# Side-chain changes in a minibinder against a RhuM family protein

The target is a RhuM family protein from Alphaproteobacteria: PTAENSNQKWSSFQVAEHKTPAEVIHGRADVSTDNMGLRTWPNENIRKTDVTTSKNYLGEAEIRELNRLTTILLDIFEDQLDLGRLTLMSQAESLLDQQLRSLGRVVLSHGGKISMDDAKRRAESAFEQFKAKQKAIRKAEADKGIAEIKEAQKKLPKEKRNK

The starting design is a helical minibinder of 89 residues: MSLLQRIYSLAREIFLSKNEDPEIVLDMLERLYQIVADGKDNIEAPELGYGLLSVIQGPLGVVNSDYYDKIEELKEKVAEQYEDIKRRQ

Modelled complex:
């Protein structure tokens, strides 16, 4: 088998819930959720570039898990180097499967189904809809506040207070 | 330090440095490929290189999608190197 074939299972061992960066962006960018599905962004307002950056959709626990699993894989490679056994790539995969299954994790069988370009286009389109939705919400909240002020004004004369 | 140990050590360093400036990380990725390419007829070099690039691709791609794309490019080159060595042996 080629090096490419031996290691495809490893490439599925990626970003939060075992998905590629493109799959994370595509799957989590959502007009209907708080802040477009983002967990973090550097500025006060969400920007177009924020919605096409996959790490912004990950929580701290997910990032810790990804880094932990990567460290485990690197330690397996170090062990194989120490044993002089690079031809044991299938054995390293087996050890990883055992580790992941003992932790209750899913192992993906391939590197991804969505191109980064398609993921970015979808996220950018959703962002435009999100901006429009947020503008409408802020307007509705402002209109509600105005109505509440008008209702309070009806109660200012003493005659109106006996309601 | 052996060629394979150099490949492993740089891959680990890249993972630990993934939040550095993009120019630094991309340069380290290119250097990793050059070390793998220096393996010449050593088939273990591209085999290890491909595996390590695959392992770090996820966490690096989380930081910057350009790293994901760069690693995909390098993996294609490493796979070609592996096949070239295999045909000569």
């Amino acid at each position: 088998p080629t090096a490419e074939n031996s290691n495809q299972k490893w490439s599925s061992f990626q970003v939060a819930e075992h998905k590629t960066p493109a799959e994370v962006i595509h799957g989590r960018a959502d007009v209907s959720t708080d802040n477009m599905g983002l967990r973090t962004w550097p500025n006060e307002n969400i920007r177009k570039t924020d919605v096409t950056t996959s790490k912004n959709y990950l929580g701290e626990a997910e990032i810790r898990e990804l880094n932990r699993l990567t460290t485990i894989l690197l330690d397996i490679f170090e062990d194989q180097l120490d044993l002089g056994r690079l031809t044991l790539m299938s054995q390293a995969e087996s050890l990883l499967d055992q580790q992941l299954r003992s932790l209750g994790r899913v192992v993906l069988s391939h590197g991804g189904k969505i191109s980064m370009d398609d993921a970015k286009r979808r996220a950018e389109s959703a962002f435009e809809q999100f901006k429009a939705k947020q503008k409408a919400i802020r307007k509705a909240e402002a209109d509600k506040g105005i109505a509440e002020i008008k209702e309070a004004q009806k109660k200012l004369p003493k005659e109106k207070r006996n309601k | 330090m052996s060629l394979l140990q150099r490949i492993y050590s740089l891959a680990r360093e890249i993972f630990l440095s993934k939040n550095e400036d993009p120019e630094i990380v991309l340069d380290m990725l290119e250097r990793l490929y050059q070390i793998v390419a220096d393996g010449k007829d050593n088939i273990e070099a591209p085999e290890l290189g491909y595996g390590l690039l695959s392992v770090i691709q996820g966490p690096l791609g989380v930081v910057n999608s350009d790293y994901y794309d760069k690693i995909e490019e390098l993996k294609e080159k490493v796979a070609e190197q592996y096949e070239d060595i295999k045909r000569r042996q």

The site is largely helical. Binder helices 1 and 3 cover a hydrophobic patch of target L73, L74, F77 and L81, bordered by acidic D75 and E78. Helix 3 extends from target L86 and M89 at one end to K55, L58 and L66 at the other, and helix 4 meets target P21.

All structures and effects on binding are computed predictions, not measurements.

## E44->L and E47->A

The predicted effect of E44->L with E47->A is to improve binding over the starting design. Binder position 44 moves from target L86 to T87, while A47 keeps target M89 and adds L88. Shedding charge beside these mostly nonpolar residues plausibly helps, but the binder also shifts, bringing its Y82 against target M89, and neither change is tested alone. Both are carried forward.

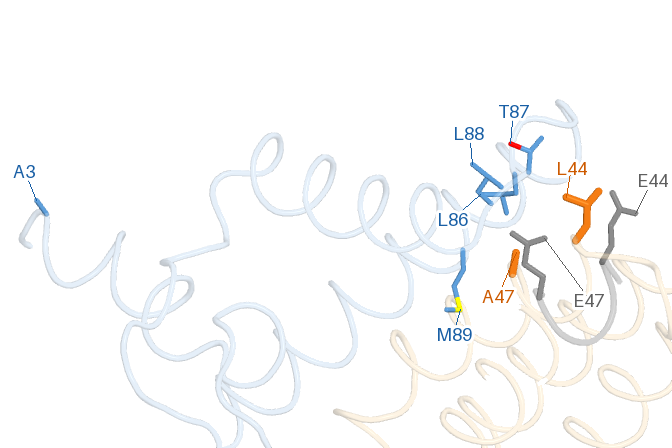
E44->L and E47->A near target L86, T87, L88 and M89, with old side chains gray, new ones orange and target residues blue. Each close-up shows one of several predicted models, with close polar atoms joined by dashes; the description keeps to bonds found in a majority of the models.

## L52->R and V55->L

Upon L52->R and V55->L, the complex is predicted to form far less readily than with the best design so far. Binder R52 keeps target F77 and adds L74, while binder L55 loses target L74 and L96. Charge on the hydrophobic patch, a poorly fitting leucine, or both could be responsible. The pair is discarded.

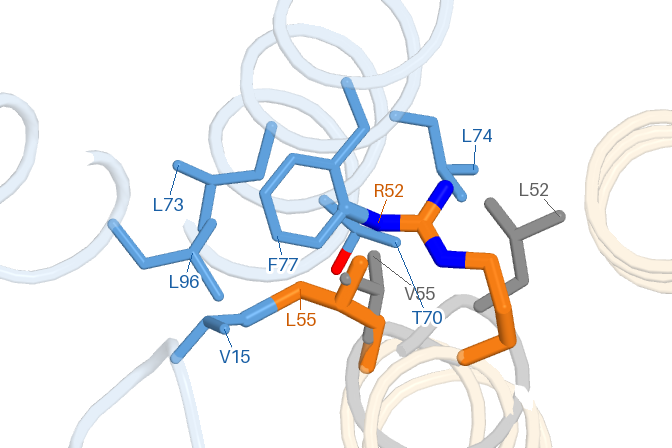
L52->R and V55->L beside target L73, L74, F77 and L96.

## G58->E and S65->W

Modelling indicates that G58->E with S65->W weakens the interface. Binder E58 reaches target loop residues F13 and Q14, whereas glycine only grazes V15, P21 and L66. Binder W65 lies against target P21, M116 and K120 but lacks the serine's hydrogen bond to K120. That loss or the new charge may outweigh the added contact, and neither change is kept.

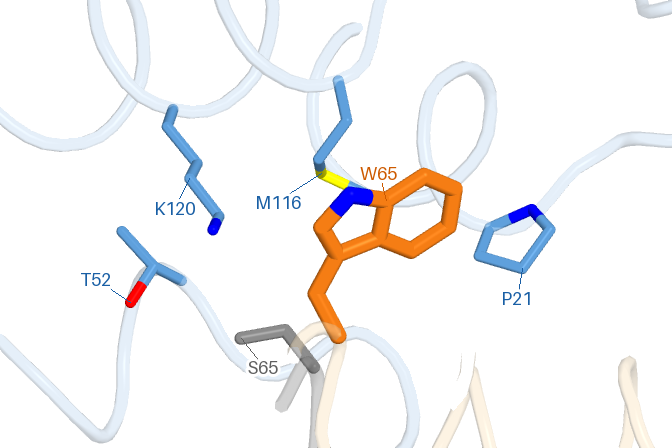
S65->W with target P21, M116 and K120.

## V62->Y

The V62->Y form is expected to perform on a par with the best design so far. Tyrosine preserves the valine's contacts, including a backbone hydrogen bond with target K55, adds target V24 and S54, and bonds to the backbone of target K19. The wider contact brings no evident benefit, so valine stays.

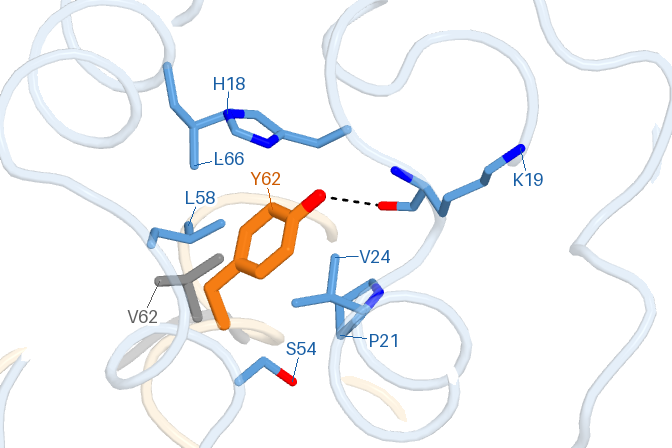
V62->Y among target K19, P21, V24, S54, L58 and L66.

## I43->V and V62->S

Combining I43->V and V62->S does essentially nothing to predicted binding. Binder position 43 loses a marginal contact with target T87. Binder S62 gives up target P21, L58 and L66 but has backbone hydrogen bonds with target S54 and K55, suggesting that the main chain matters more here than the side chain. The pair is not retained.

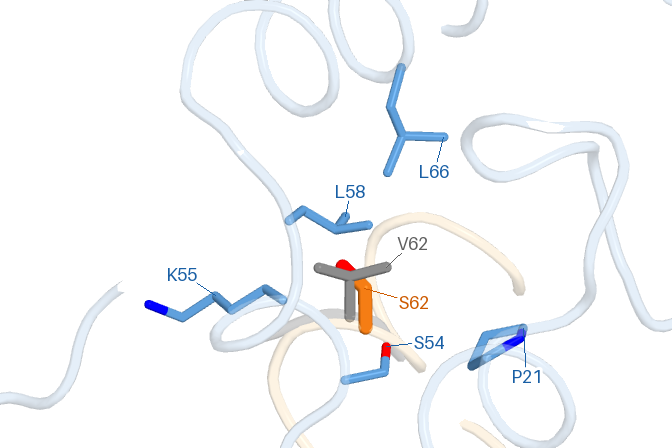
V62->S with target P21, S54, K55, L58 and L66.

## Y8->L

With Y8->L, the modelled complex forms about as readily as before. The tyrosine touches target L74 and E78 and hydrogen-bonds to the L74 backbone, whereas leucine rests against target F77, E78 and L81. New nonpolar contact may offset the lost bond. The binder keeps Y8.

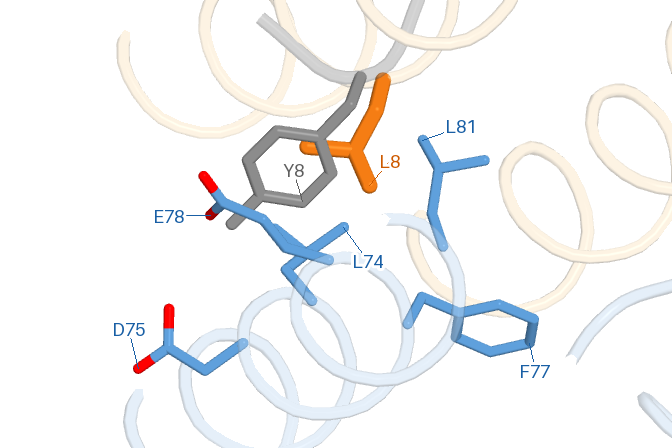
Y8->L beside target L74, F77, E78 and L81.

## I56->M

In the model, I56->M leaves the interface intact. Isoleucine only brushes target L74, and methionine finds no lasting partner on the target, consistent with a position that contributes little directly. The change is set aside.

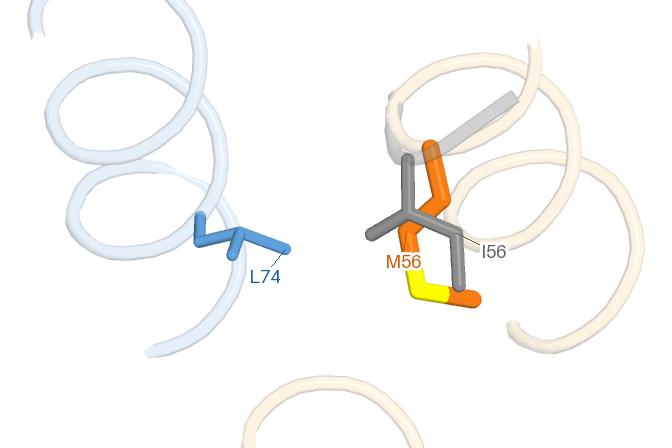
I56->M near target L74.

## D69->E

The D69->E form is predicted to match the best design so far. The aspartate's salt bridge with target K120 gives way to contact with target M116, and the longer glutamate lies near the like charge of target D117. The salt bridge thus appears dispensable. This step is not carried forward.

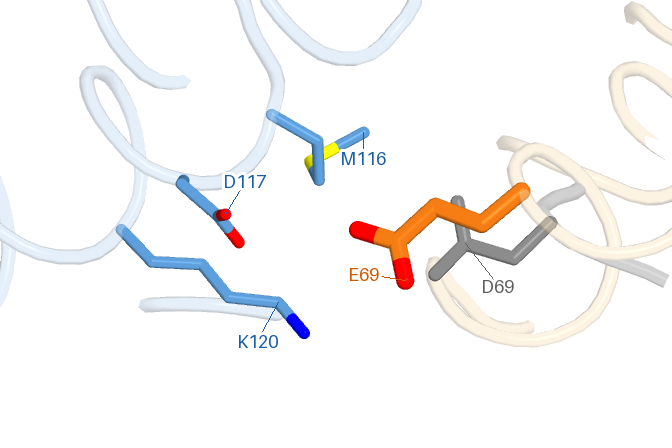
D69->E with target M116, D117 and K120.

## Y8->Q

Y8->Q makes essentially no difference to computed binding. Glutamine retains the hydrogen bond to the backbone of target L74 and lies against target F77 and E78. Since leucine is also tolerated, binder position 8 seems not to need an aromatic ring. Tyrosine nevertheless remains.

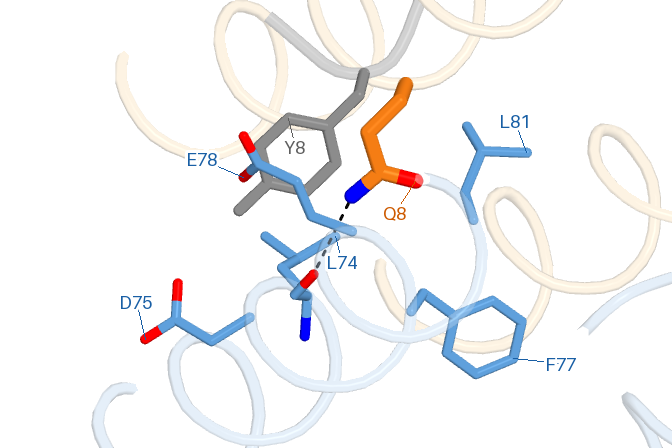
Y8->Q beside target L74, F77 and E78.

## Q5->M and K18->M

After Q5->M and K18->M, the complex is expected to form about as readily as with the best design so far. Binder M5 settles against target L81, which glutamine only skims, while position 18 stays at the fringe of target N67. Extra nonpolar surface at these edges appears to add little, and both changes are dropped.

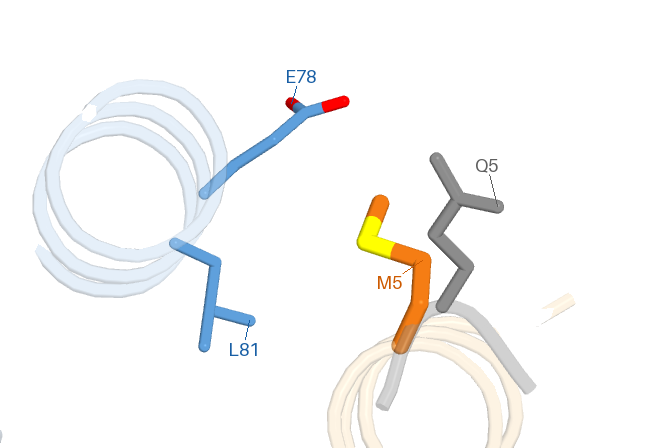
Q5->M near target E78 and L81.

## L52->Y and G61->M

The model has L52->Y with G61->M greatly weakening the interface. Binder Y52 keeps target F77 and adds L74. Binder M61 presses on target P21, which glycine hardly reaches, while binder V62 loses target P21 and binder Y68 loses target M116. Either larger side chain may disturb the seating of helix 3, but this step cannot separate them. Neither is kept.

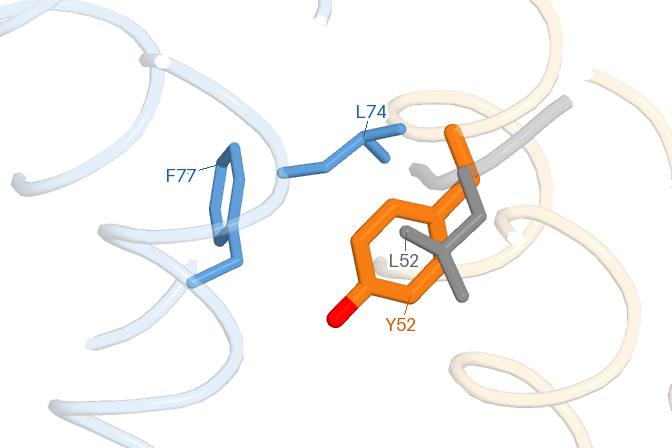
L52->Y beside target L74 and F77.

## G61->F and V62->Y

The form with G61->F and V62->Y is predicted to perform worse than the best design so far. Binder F61 contacts target P21 and M116, and binder Y68 loses target T20 and M116. Binder Y62 behaves much as it does alone, where it is neutral. That implicates the phenylalanine, perhaps through crowding of Y68, and the pair is rejected.

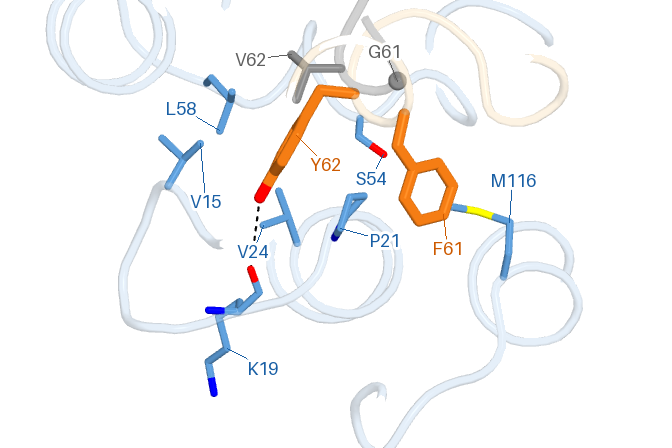
G61->F and V62->Y among target V15, K19, P21, L58 and M116.

## E30->D

The computed effect of E30->D on binding is negligible. This position lies on binder helix 2, where neither acid makes sustained contact with the target, and the charge is unchanged. Glutamate stays.

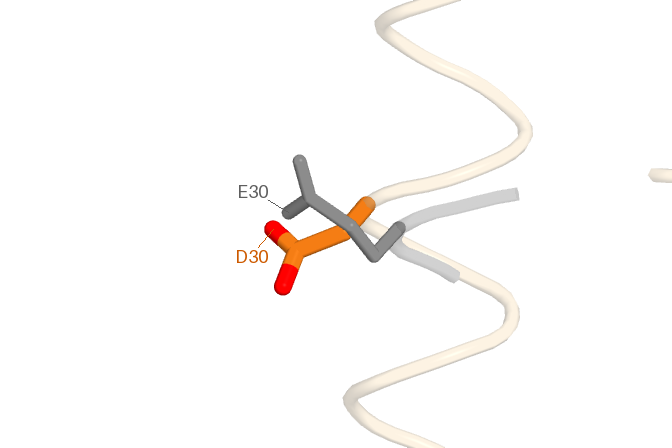
E30->D, with no target residue near enough to be drawn.

## F15->I

Upon F15->I, the modelled complex forms less readily. Phenylalanine spans target N67, T70 and L74, whereas isoleucine reaches only T70. The shorter, branched side chain probably cannot cover this stretch of target helix as the broad ring does. The binder keeps F15.

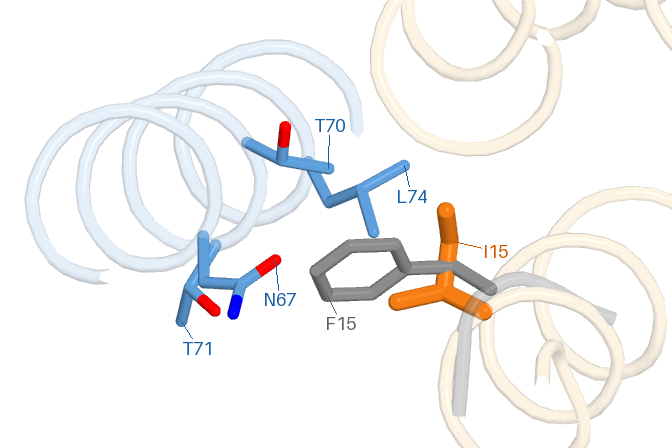
F15->I against target N67, T70, T71 and L74.

## Q5->R

According to the model, Q5->R leaves the interface about as strong as before. In place of a faint contact with target L81, arginine forms salt bridges with target E78 and D82. Competition from water at the edge of the site may explain why complementary charges bring no gain. The change is not adopted.

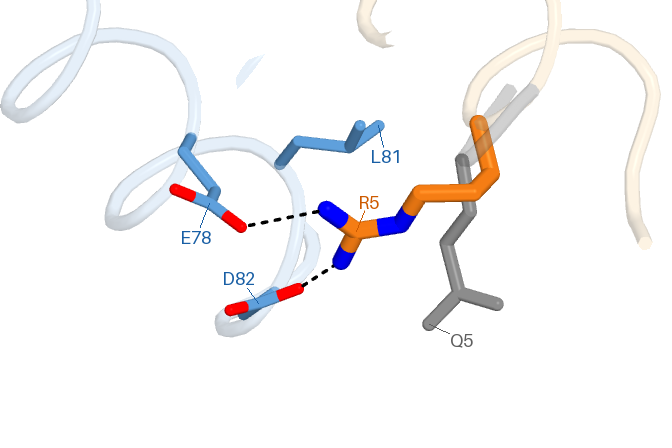
Q5->R with target E78, L81 and D82.

## G58->N

Against the target, the G58->N form is predicted to outperform the best design so far. Asparagine turns a glancing contact with target P21 into a steady one, and binder Y8 regains target F77. A modest, uncharged side chain may fill space that glycine leaves empty, whereas the longer glutamate tried earlier lies against target F13 and Q14. N58 is carried forward with L44 and A47.

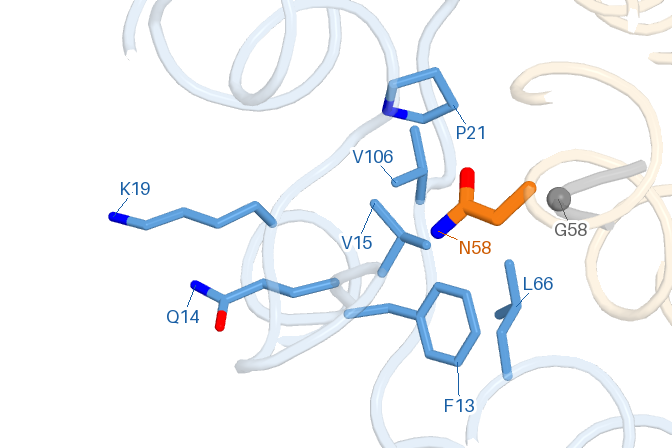
G58->N among target F13, Q14, V15, P21 and L66.

## N19->D

Relative to the best design so far, N19->D does essentially nothing to predicted binding. The asparagine, in a binder loop, only just reaches target K55. Aspartate makes no stable contact despite its opposite charge to that lysine, and it is not kept.

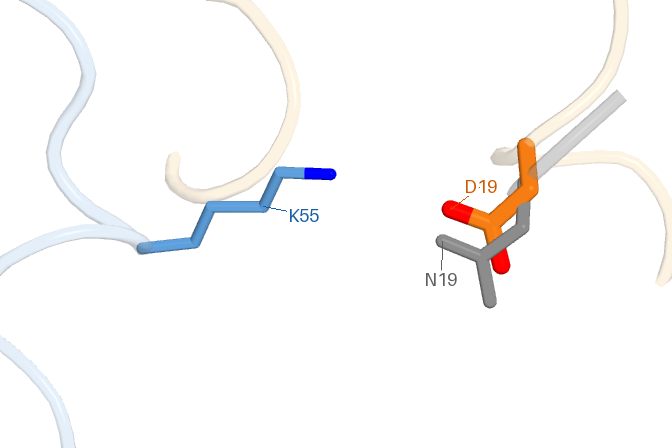
N19->D near target K55.

## D69->E and E83->N

With D69->E and E83->N, the complex is computed to form about as readily as before. In this background, binder D69 sits near target D117 without a salt bridge. Glutamate adds a bridge to target K120 and contact with M116, although repulsion from D117 may offset them. Binder position 83 has no steady partner in either form, and neither change is retained.

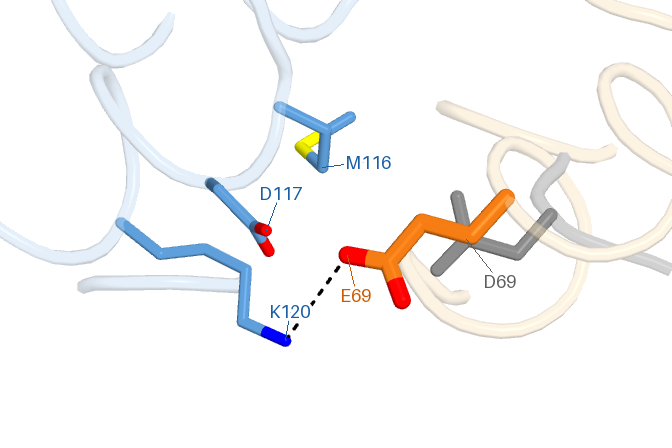
D69->E beside target M116, D117 and K120.

## The resulting design

The best design overall combines E44->L, E47->A and G58->N: MSLLQRIYSLAREIFLSKNEDPEIVLDMLERLYQIVADGKDNILAPALGYGLLSVIQNPLGVVNSDYYDKIEELKEKVAEQYEDIKRRQ

Its predicted binding is far better than that of the starting design, and its interface is modelled with confidence.

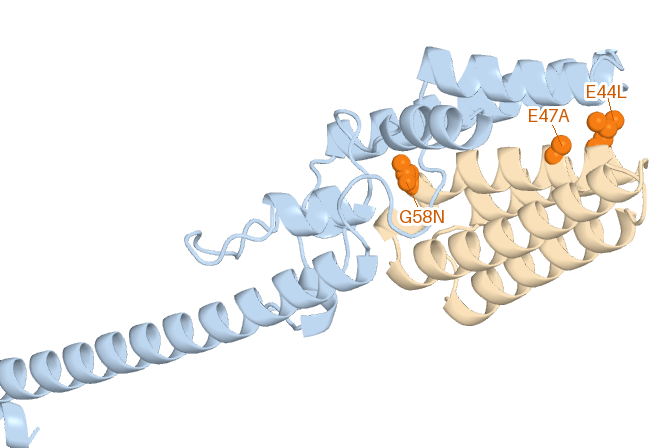
The whole final complex, with the target pale blue, the binder pale orange and the side chains that differ from the start as orange spheres.

## What this target wants from a binder

The predictions favor nonpolar cover for target L73, L74, F77 and L81, supplied by binder L48, L52 and V55, and a broad ring at binder position 15 across target N67, T70 and L74. Only F15 among these is tested alone, but both steps that replace L52 with a larger residue fare far worse, each alongside another change.

Along binder helix 3, they favor leucine and alanine over the glutamate pair at positions 44 and 47, near target T87 to M89. Near target P21, they favor asparagine at binder position 58 and glycine at 61. Binder position 62 accepts valine, tyrosine or serine, all of which keep the backbone hydrogen bond with target K55, and position 8 accepts tyrosine, leucine or glutamine.

The predictions argue against trimming binder F15 to isoleucine, adding bulk at 61, placing charge or bulk at 52, and pairing glutamate at 58 with tryptophan at 65. Added salt bridges from binder positions 5 and 69 bring no predicted gain, so well-fitted, uncharged side chains along helix 3 appear to matter more than charge pairing at the rim.